The target is a TfoX/Sxy family protein from Pseudomonadota.

Target sequence: MAWRKSPQALVALFDATLPDDPRVERRKMFGYPAAFANGYLFAGLHQEDLILRLPAEGREEAVRKIGARPFEPMPARTMRDYVALADAHRLDVAKVRPWMARAFTYAQSLPPKPAKRAKAKPAKKPVRK

Starting binder sequence: MTEEEAREELRKFAEFNLDEDEMLLPFAALGARLIDIMDEETAKRLLKRYWEIFREYRRAARR

This is the structural model for those sequences.
């Protein structure tokens, strides 16, 4: 399997369907767009796939309604909370936007997780106050 | 991509508070990049090595 950039149309779909909310944190991982909320990766692109983190019912519904599949980014390695939707840019923005919103809402419902660890102070003893 | 460059990227990712599922995505992207520039067997061995190095960094960061 060769590395491929996400199609520009898929990147545009991702941007158009991402919730317009300051709590969304965008990043890139090895050239692929990714979105975090509440410290959790809730959506991202990998090659031609749109990746969504959803609760079990939502994942099952995505399989039935929009043809998503379990996301197995490497052999025998399934991302259990995620589904992948191939070529999502072929769907209407209006069809994809609710799924992006559901993934965002799910991430917000989880216990807060800091996106990065705080750097340790370079000190021999803790400094009070 | 050199081993030193890969280690630097893995160290950066270890500082992010990603769970094990979340980390599979960047490694899939890394694997795909390796296969694009080298034979599949070499890429698989290198990806496995990078995964082991990442787990070492993550264990140190989590304690």
């Amino acid at each position: 399997m060769a590395w491929r950039k996400s199609p520009q149309a898929l990147v545009a779909l991702f941007d158009a369907t991402l919730p317009d909310d300051p709590r969304v944190e965008r990043r890139k991982m090895f050239g692929y767009p990714a979105a975090f909320a509440n410290g959790y990766l809730f959506a991202g692109l990998h090659q031609e796939d749109l990746i969504l983190r959803l609760p079990a019912e939502g994942r099952e519904e995505a399989v039935r309604k929009i043809g998503a599949r379990p996301f197995e980014p490497m052999p025998a390695r399934t991302m259990r909370d995620y589904v992948a939707l191939a070529d999502a840019h072929r769907l209407d923005v209006a069809k994809v936007r609710p799924w992006m919103a559901r993934a965002f809402t799910y991430a917000q419902s989880l216990p807060p997780k800091p996106a990065k660890r705080a750097k340790a102070k370079p000190a021999k003893k803790p400094v009070r106050k | 991509m050199t081993e030193e460059e890969a280690r630097e990227e893995l160290r950066k990712f270890a500082e992010f508070n990603l769970d094990e599922d979340e980390m599979l995505l960047p490694f899939a992207a890394l694997g795909a990049r390796l296969i694009d520039i080298m034979d599949e067997e070499t890429a698989k061995r290198l990806l496995k090595r990078y995964w082991e190095i990442f787990r070492e960094y993550r264990r140190a960061a989590r304690r």

All structures and effects described here are computed predictions of the binding interface, not measurements.

Trial 1 makes F27R and A28N in the binder's second helix. F27 only grazes target M74, while A28 rests against target P73. Against the parent (the best design so far, here the starting one), the predicted advantage goes to the parent. The variant cannot be placed reliably on the target. Larger polar groups may suit this nonpolar loop surface poorly, though either edit could be responsible.

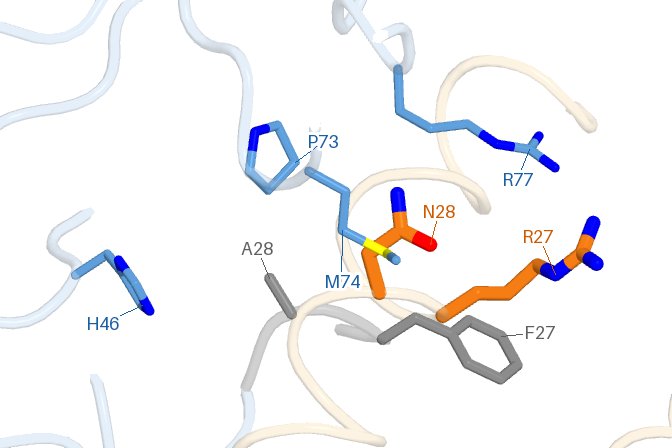
A28N and F27R near target H46, P73, M74 and R77, with old side chains in gray, new ones in orange and target residues in blue. Here and below, any dashes link polar atoms that lie close in one sampled model; the text follows the consensus of the predictions, so the two can differ.

Trial 2 tries E22L and L25Q. Binder E22 forms salt bridges with target R53 and K113 and hydrogen-bonds to the backbone of target L41. Binder L25 nestles among the target's M29, L41, H46, F71 and M79. With these edits, the binder is predicted to bind less tightly, and no convincing complex emerges. Both plausibly mismatch their surroundings: leucine cannot pair with charges, and glutamine brings a polar amide into a largely greasy pocket.

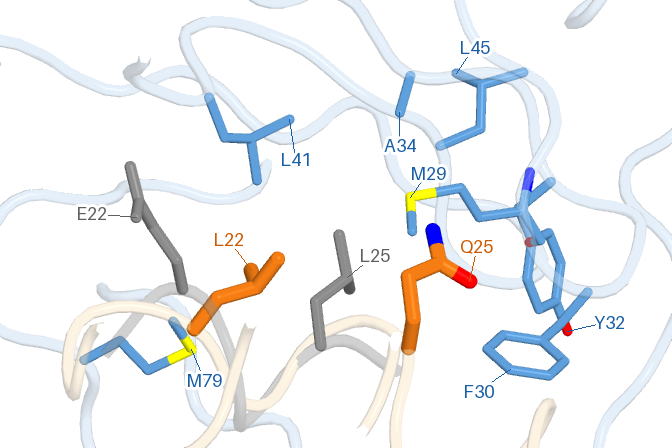
L25Q and E22L, with target M29, F30, Y32, L41 and M79.

Trial 3 makes R33D and I35F in the second helix, where R33 lies against target W3 and F30, and I35 touches target M1. If you make these edits, predicted binding stays about where it was, so the parent is kept. D33 still touches W3 and hydrogen-bonds to the backbone of target R4, but F35 finds no lasting partner, and binder A32 loses its backbone hydrogen bond to W3. Gains and losses may roughly cancel.

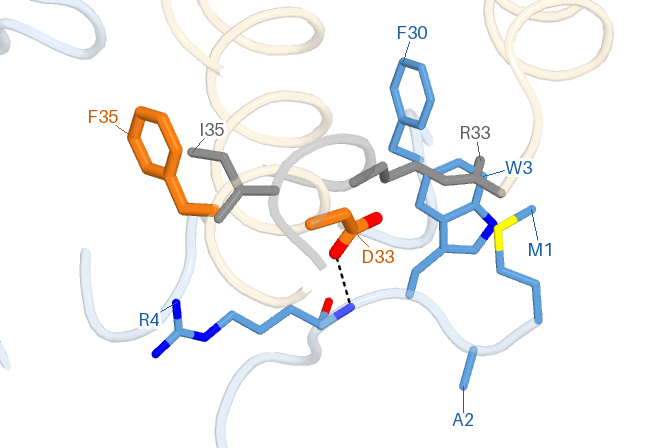
R33D and I35F beside target M1, W3, R4 and F30.

Trial 4 combines E22D, at the glutamate that bridges target R53 and K113, with L47M, at a third-helix leucine touching target M74. If these are introduced, binding is expected to weaken. The modelled placement becomes uncertain. Aspartate keeps the charge but is one carbon shorter, so it may fall short of the glutamate's partners, although L47M could also contribute.

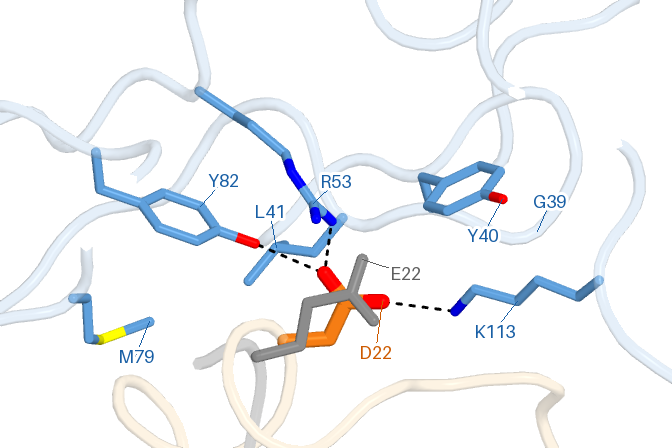
E22D with target L41, R53 and K113.

Trial 5 puts in R33L and D36L, replacing two charged binder residues that lean on target W3. The modelled complex forms about as readily, and the parent stays. Both leucines touch W3, and L36 also reaches target A2, while position 33 lets go of target F30. This edge of the interface seems to accept charged and nonpolar side chains alike.

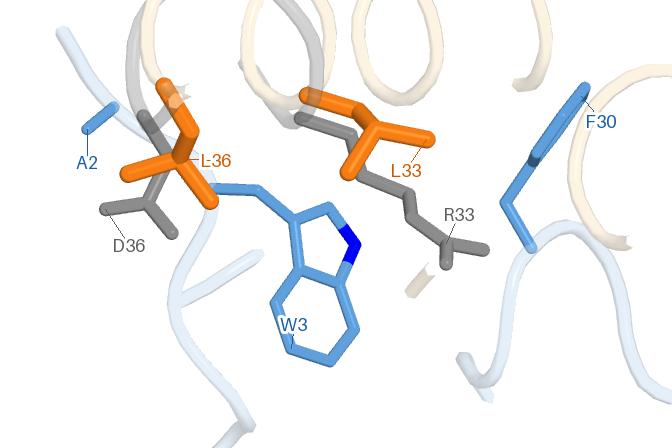
R33L and D36L next to target A2, W3 and F30.

Trial 6 makes D21Y and E22N at the start of the second helix. D21 touches target M79 and hydrogen-bonds to the backbone of target R80, while E22 holds the salt bridges to R53 and K113. In predicted binding, the parent comes out ahead. The variant has no dependable docked position. Removing neighboring negative charges probably leaves this basic part of the target poorly matched.

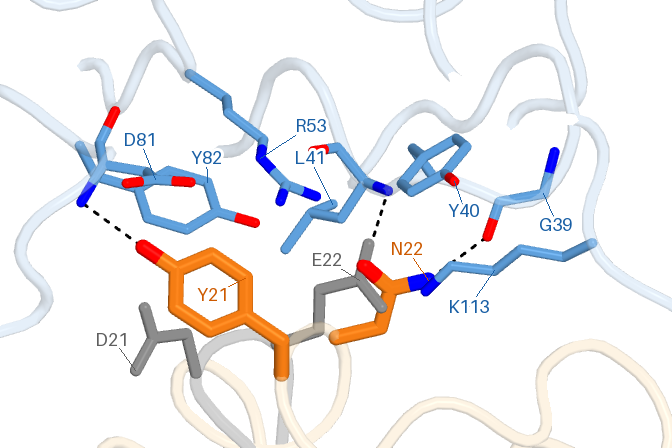
E22N and D21Y among target L41, R53, D81, Y82 and K113.

Trial 7 pairs F16L with E22Y. F16, in the binder's first helix, lies against target R27 and K116, and E22 is again the salt-bridging glutamate. With this pair, the modelled binder holds the target less tightly, and its position is unclear. Leucine, aspartate, asparagine and tyrosine at 22 have now all appeared in losing variants. Each had a companion edit, but the pattern suggests that both glutamate's charge and its reach matter.

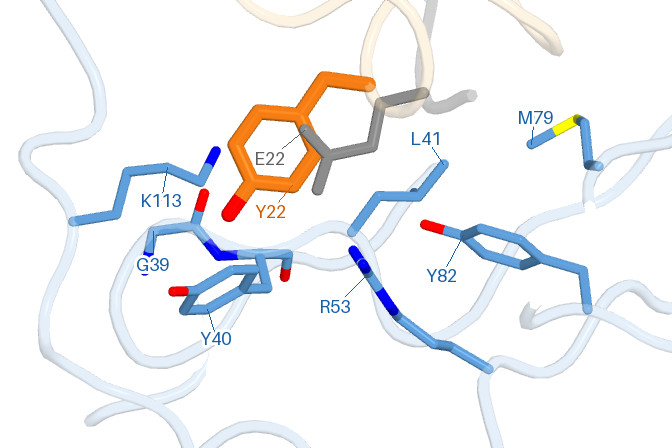
E22Y, with the variant laid onto the parent's pose, near target L41, R53 and K113.

Trial 8 tests P26K and A29M in the second helix. P26 sits against target M29 and F30, and A29 against target F30 and Y32. Make these edits and predicted binding goes down. No trustworthy arrangement is found. Compact residues let a helix lie close to its partner, so the longer side chains may crowd this nonpolar patch, with lysine also bringing an awkward charge.

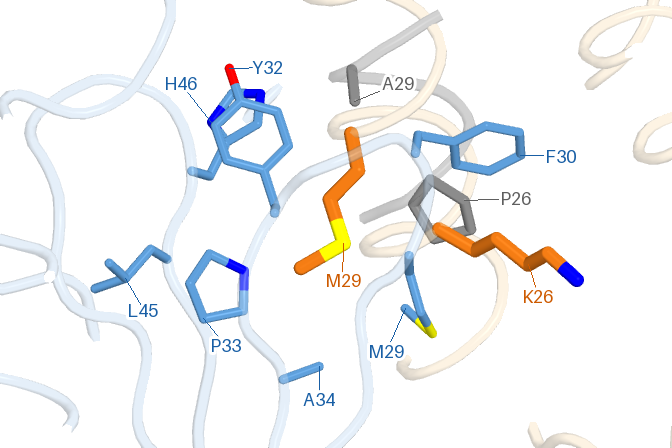
A29M and P26K against target M29, F30 and Y32.

Trial 9 introduces D21E and A32N. Binder D21 contacts target M79 and the R80 backbone, while A32 touches target W3 and shares a backbone hydrogen bond with it. Binding is predicted to improve, and this variant becomes the parent. E21 gains a salt bridge to target R53, contact with Y82 and a hydrogen bond to the D81 backbone, despite nearing D81's like charge. N32 keeps the W3 interactions and adds target A2, though binder D36 slips off W3. Glutamate's extra reach is a plausible explanation, but the credit belongs to the pair.

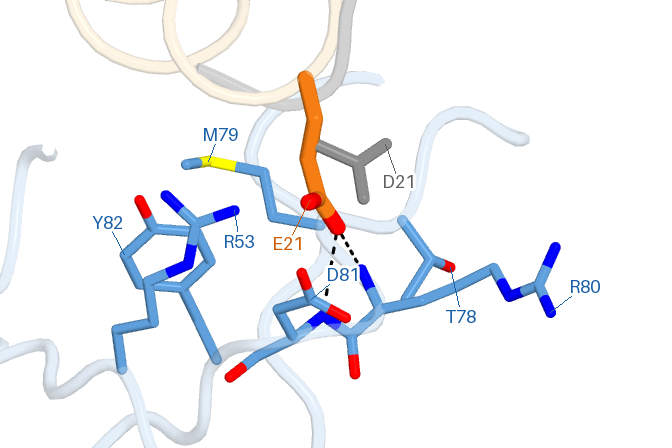
D21E with target R53, M79, R80, D81 and Y82.

Trial 10 makes E15R and L24P. First-helix E15 only brushes the target's lysine-rich tail, whereas second-helix L24 lies against target M74, R77 and M79. The complex is predicted to form far less readily, and it cannot be modelled with any certainty. Proline may distort the helix while giving up leucine's nonpolar surface, and arginine may be repelled by the tail.

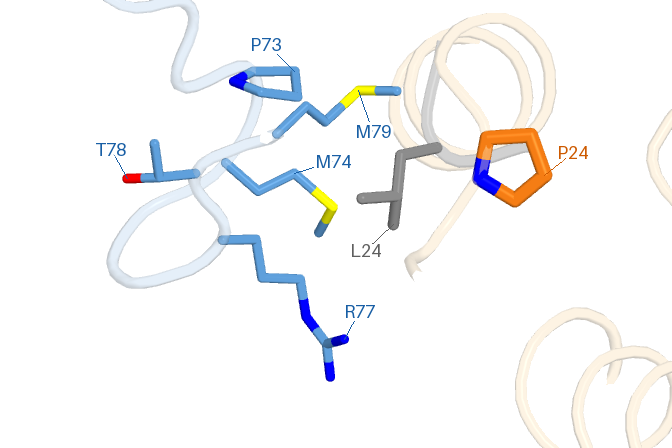
L24P near target M74, R77 and M79.

Trial 11 tries R7E and L18Y. Binder R7 has no consistent target partner, while L18, in the loop between the first two helices, touches target F36. The predicted comparison favors the parent. With no reliable placement to inspect, the cause is uncertain, but tyrosine may be too bulky for the space beside F36.

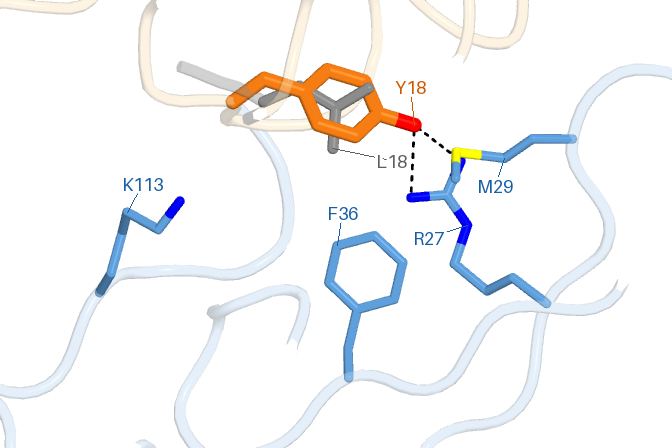
L18Y with target R27, M29, F36 and K113.

Trial 12 brings F13I, A28G and R63M. First-helix F13 rests on target M29 and F30, A28 touches target P73, and R63, at the binder's end, makes no regular contact. With these edits, the binder is predicted to bind far more tightly, and all are carried forward. I13 keeps the same partners, G28 just skims target H46, P73 and M74, and M63 stays free. Elsewhere, binder E9 and K12 gain hydrogen bonds to the backbones of target F30 and K28, respectively, and binder L10 reaches F30. Smaller side chains may let the helices settle closer, though no edit is isolated.

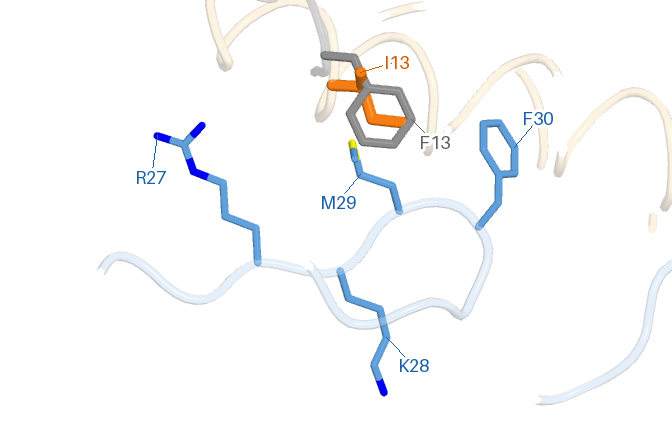
F13I beside target R27, K28, M29 and F30.

Trial 13 makes K12R and I35L. Binder K12 hydrogen-bonds to the backbone of target K28, and I35 touches target M1 and A2. If you make these edits, predicted binding goes up, giving a new parent. R12 keeps the hydrogen bond, and L35 retains only A2. Binder F16 gains contact with target F36, and binder A29 with target F30. The edited residues' own contacts don't explain the gain, which may come from a subtle change in fit.

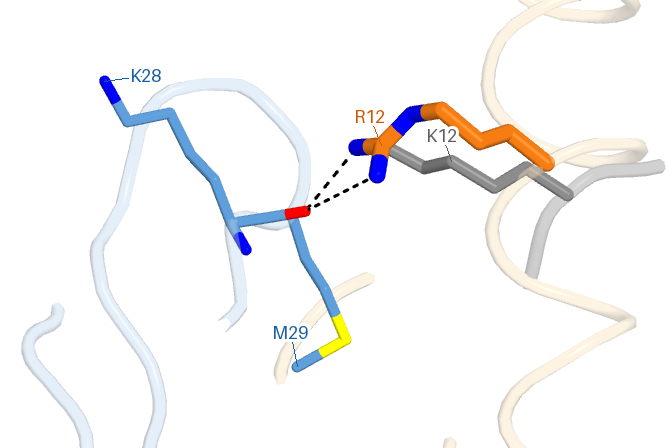
K12R next to target K28 and M29.

Trial 14 combines E4D, E9T and E21D. Binder E4 has no stable partner, E9 touches target F30 and hydrogen-bonds to its backbone, and E21 pairs with target R53. Binding is expected to weaken sharply, so the parent stands. The binder shifts: T9 meets target W3 instead of F30, and D21 loses the salt bridge while remaining near the negative target D81. Binder M1 and L10 leave F30, and R12 loses its bond to K28. New contacts from binder R12 and F16 to F30 apparently cannot compensate for the lost anchors.

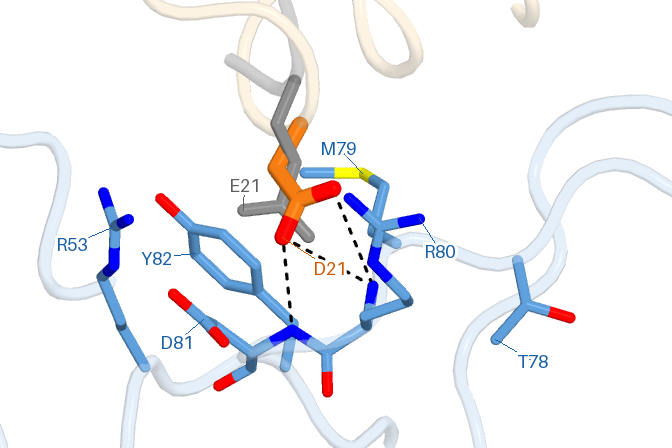
E21D among target R53, M79, R80, D81 and Y82.

Trial 15 tests L30V and Y57L. Second-helix L30 touches target F30, while third-helix Y57 makes no persistent target contact. The modelled complex forms much less readily, and both edits are dropped. V30 still touches F30, and binder N32 gains a hydrogen bond to target H46. However, binder F16, A29 and D36 lose their links to target F36, F30 and W3, respectively. The contacts hardly explain so large a drop. Valine's poorer fit in helices, or altered packing within the binder around position 57, might.

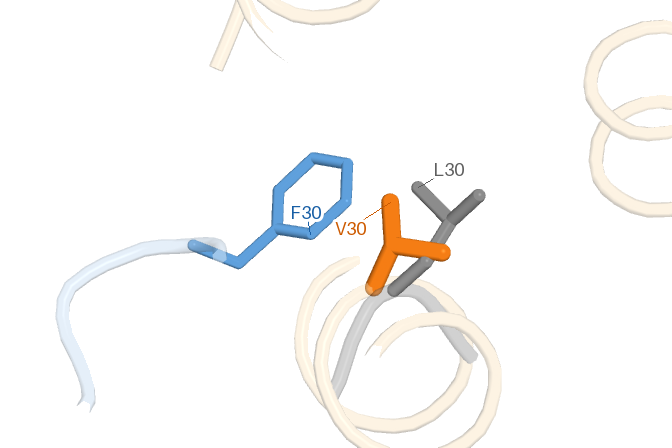
L30V against target F30.

Trial 16 makes E21D and N32A, restoring the starting residues where E21 bridges to target R53 and N32 touches target A2 and W3. The predicted advantage lies with the parent. D21 loses R53 and Y82, A32 loses A2, and binder A29 leaves target F30, although binder E15 gains a salt bridge to target K116. This supports the E21 and N32 pair without separating their contributions.

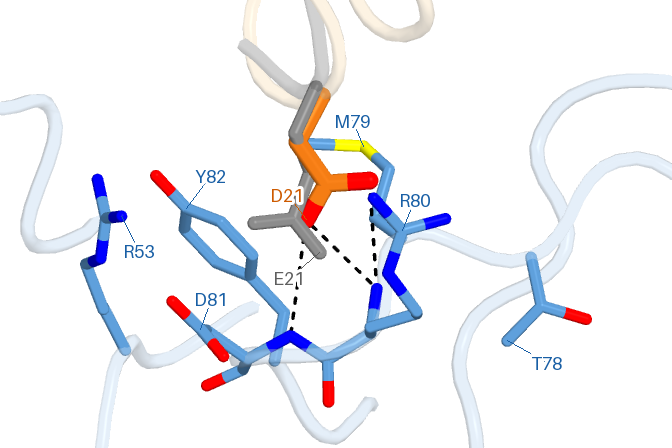
E21D with target R53, M79, D81 and Y82.

The best design overall comes from trial 13 and carries K12R, F13I, D21E, A28G, A32N, I35L and R63M. Its modelled interface is confident, and it is predicted to bind far better than the starting design.

Final sequence: MTEEEAREELRRIAEFNLDEEEMLLPFGALGNRLLDIMDEETAKRLLKRYWEIFREYRRAARM

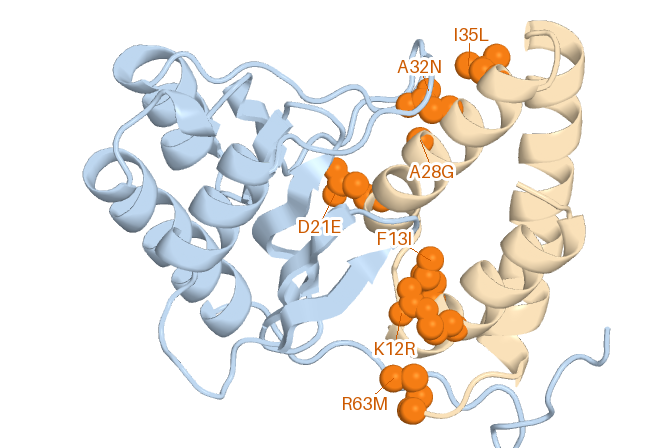
The whole final complex, with the target in pale blue, the binder in pale orange and side chains that differ from the start as orange spheres.

For this target, the predictions favor glutamates at binder positions 21 and 22, long enough to reach target R53 and, from 22, K113. They also favor a nonpolar core: binder L25 in the pocket around target L41 and F71, L24 against M79, L18 against F36, and I13, P26, A29 and L30 around F30. Small residues seem best at 26, 28 and 29, while binder E9 and R12 add hydrogen bonds to the target's backbone. Binder positions 33, 35 and 36, near the target's N-terminus, look more forgiving.

Since edits always came in groups, the cautions are inferences too: avoid shortening or neutralizing the key glutamates, putting a polar group at 25, crowding the close-fitting positions, or introducing proline at 24. Positions that miss the target, such as 57, may still matter to the binder's shape.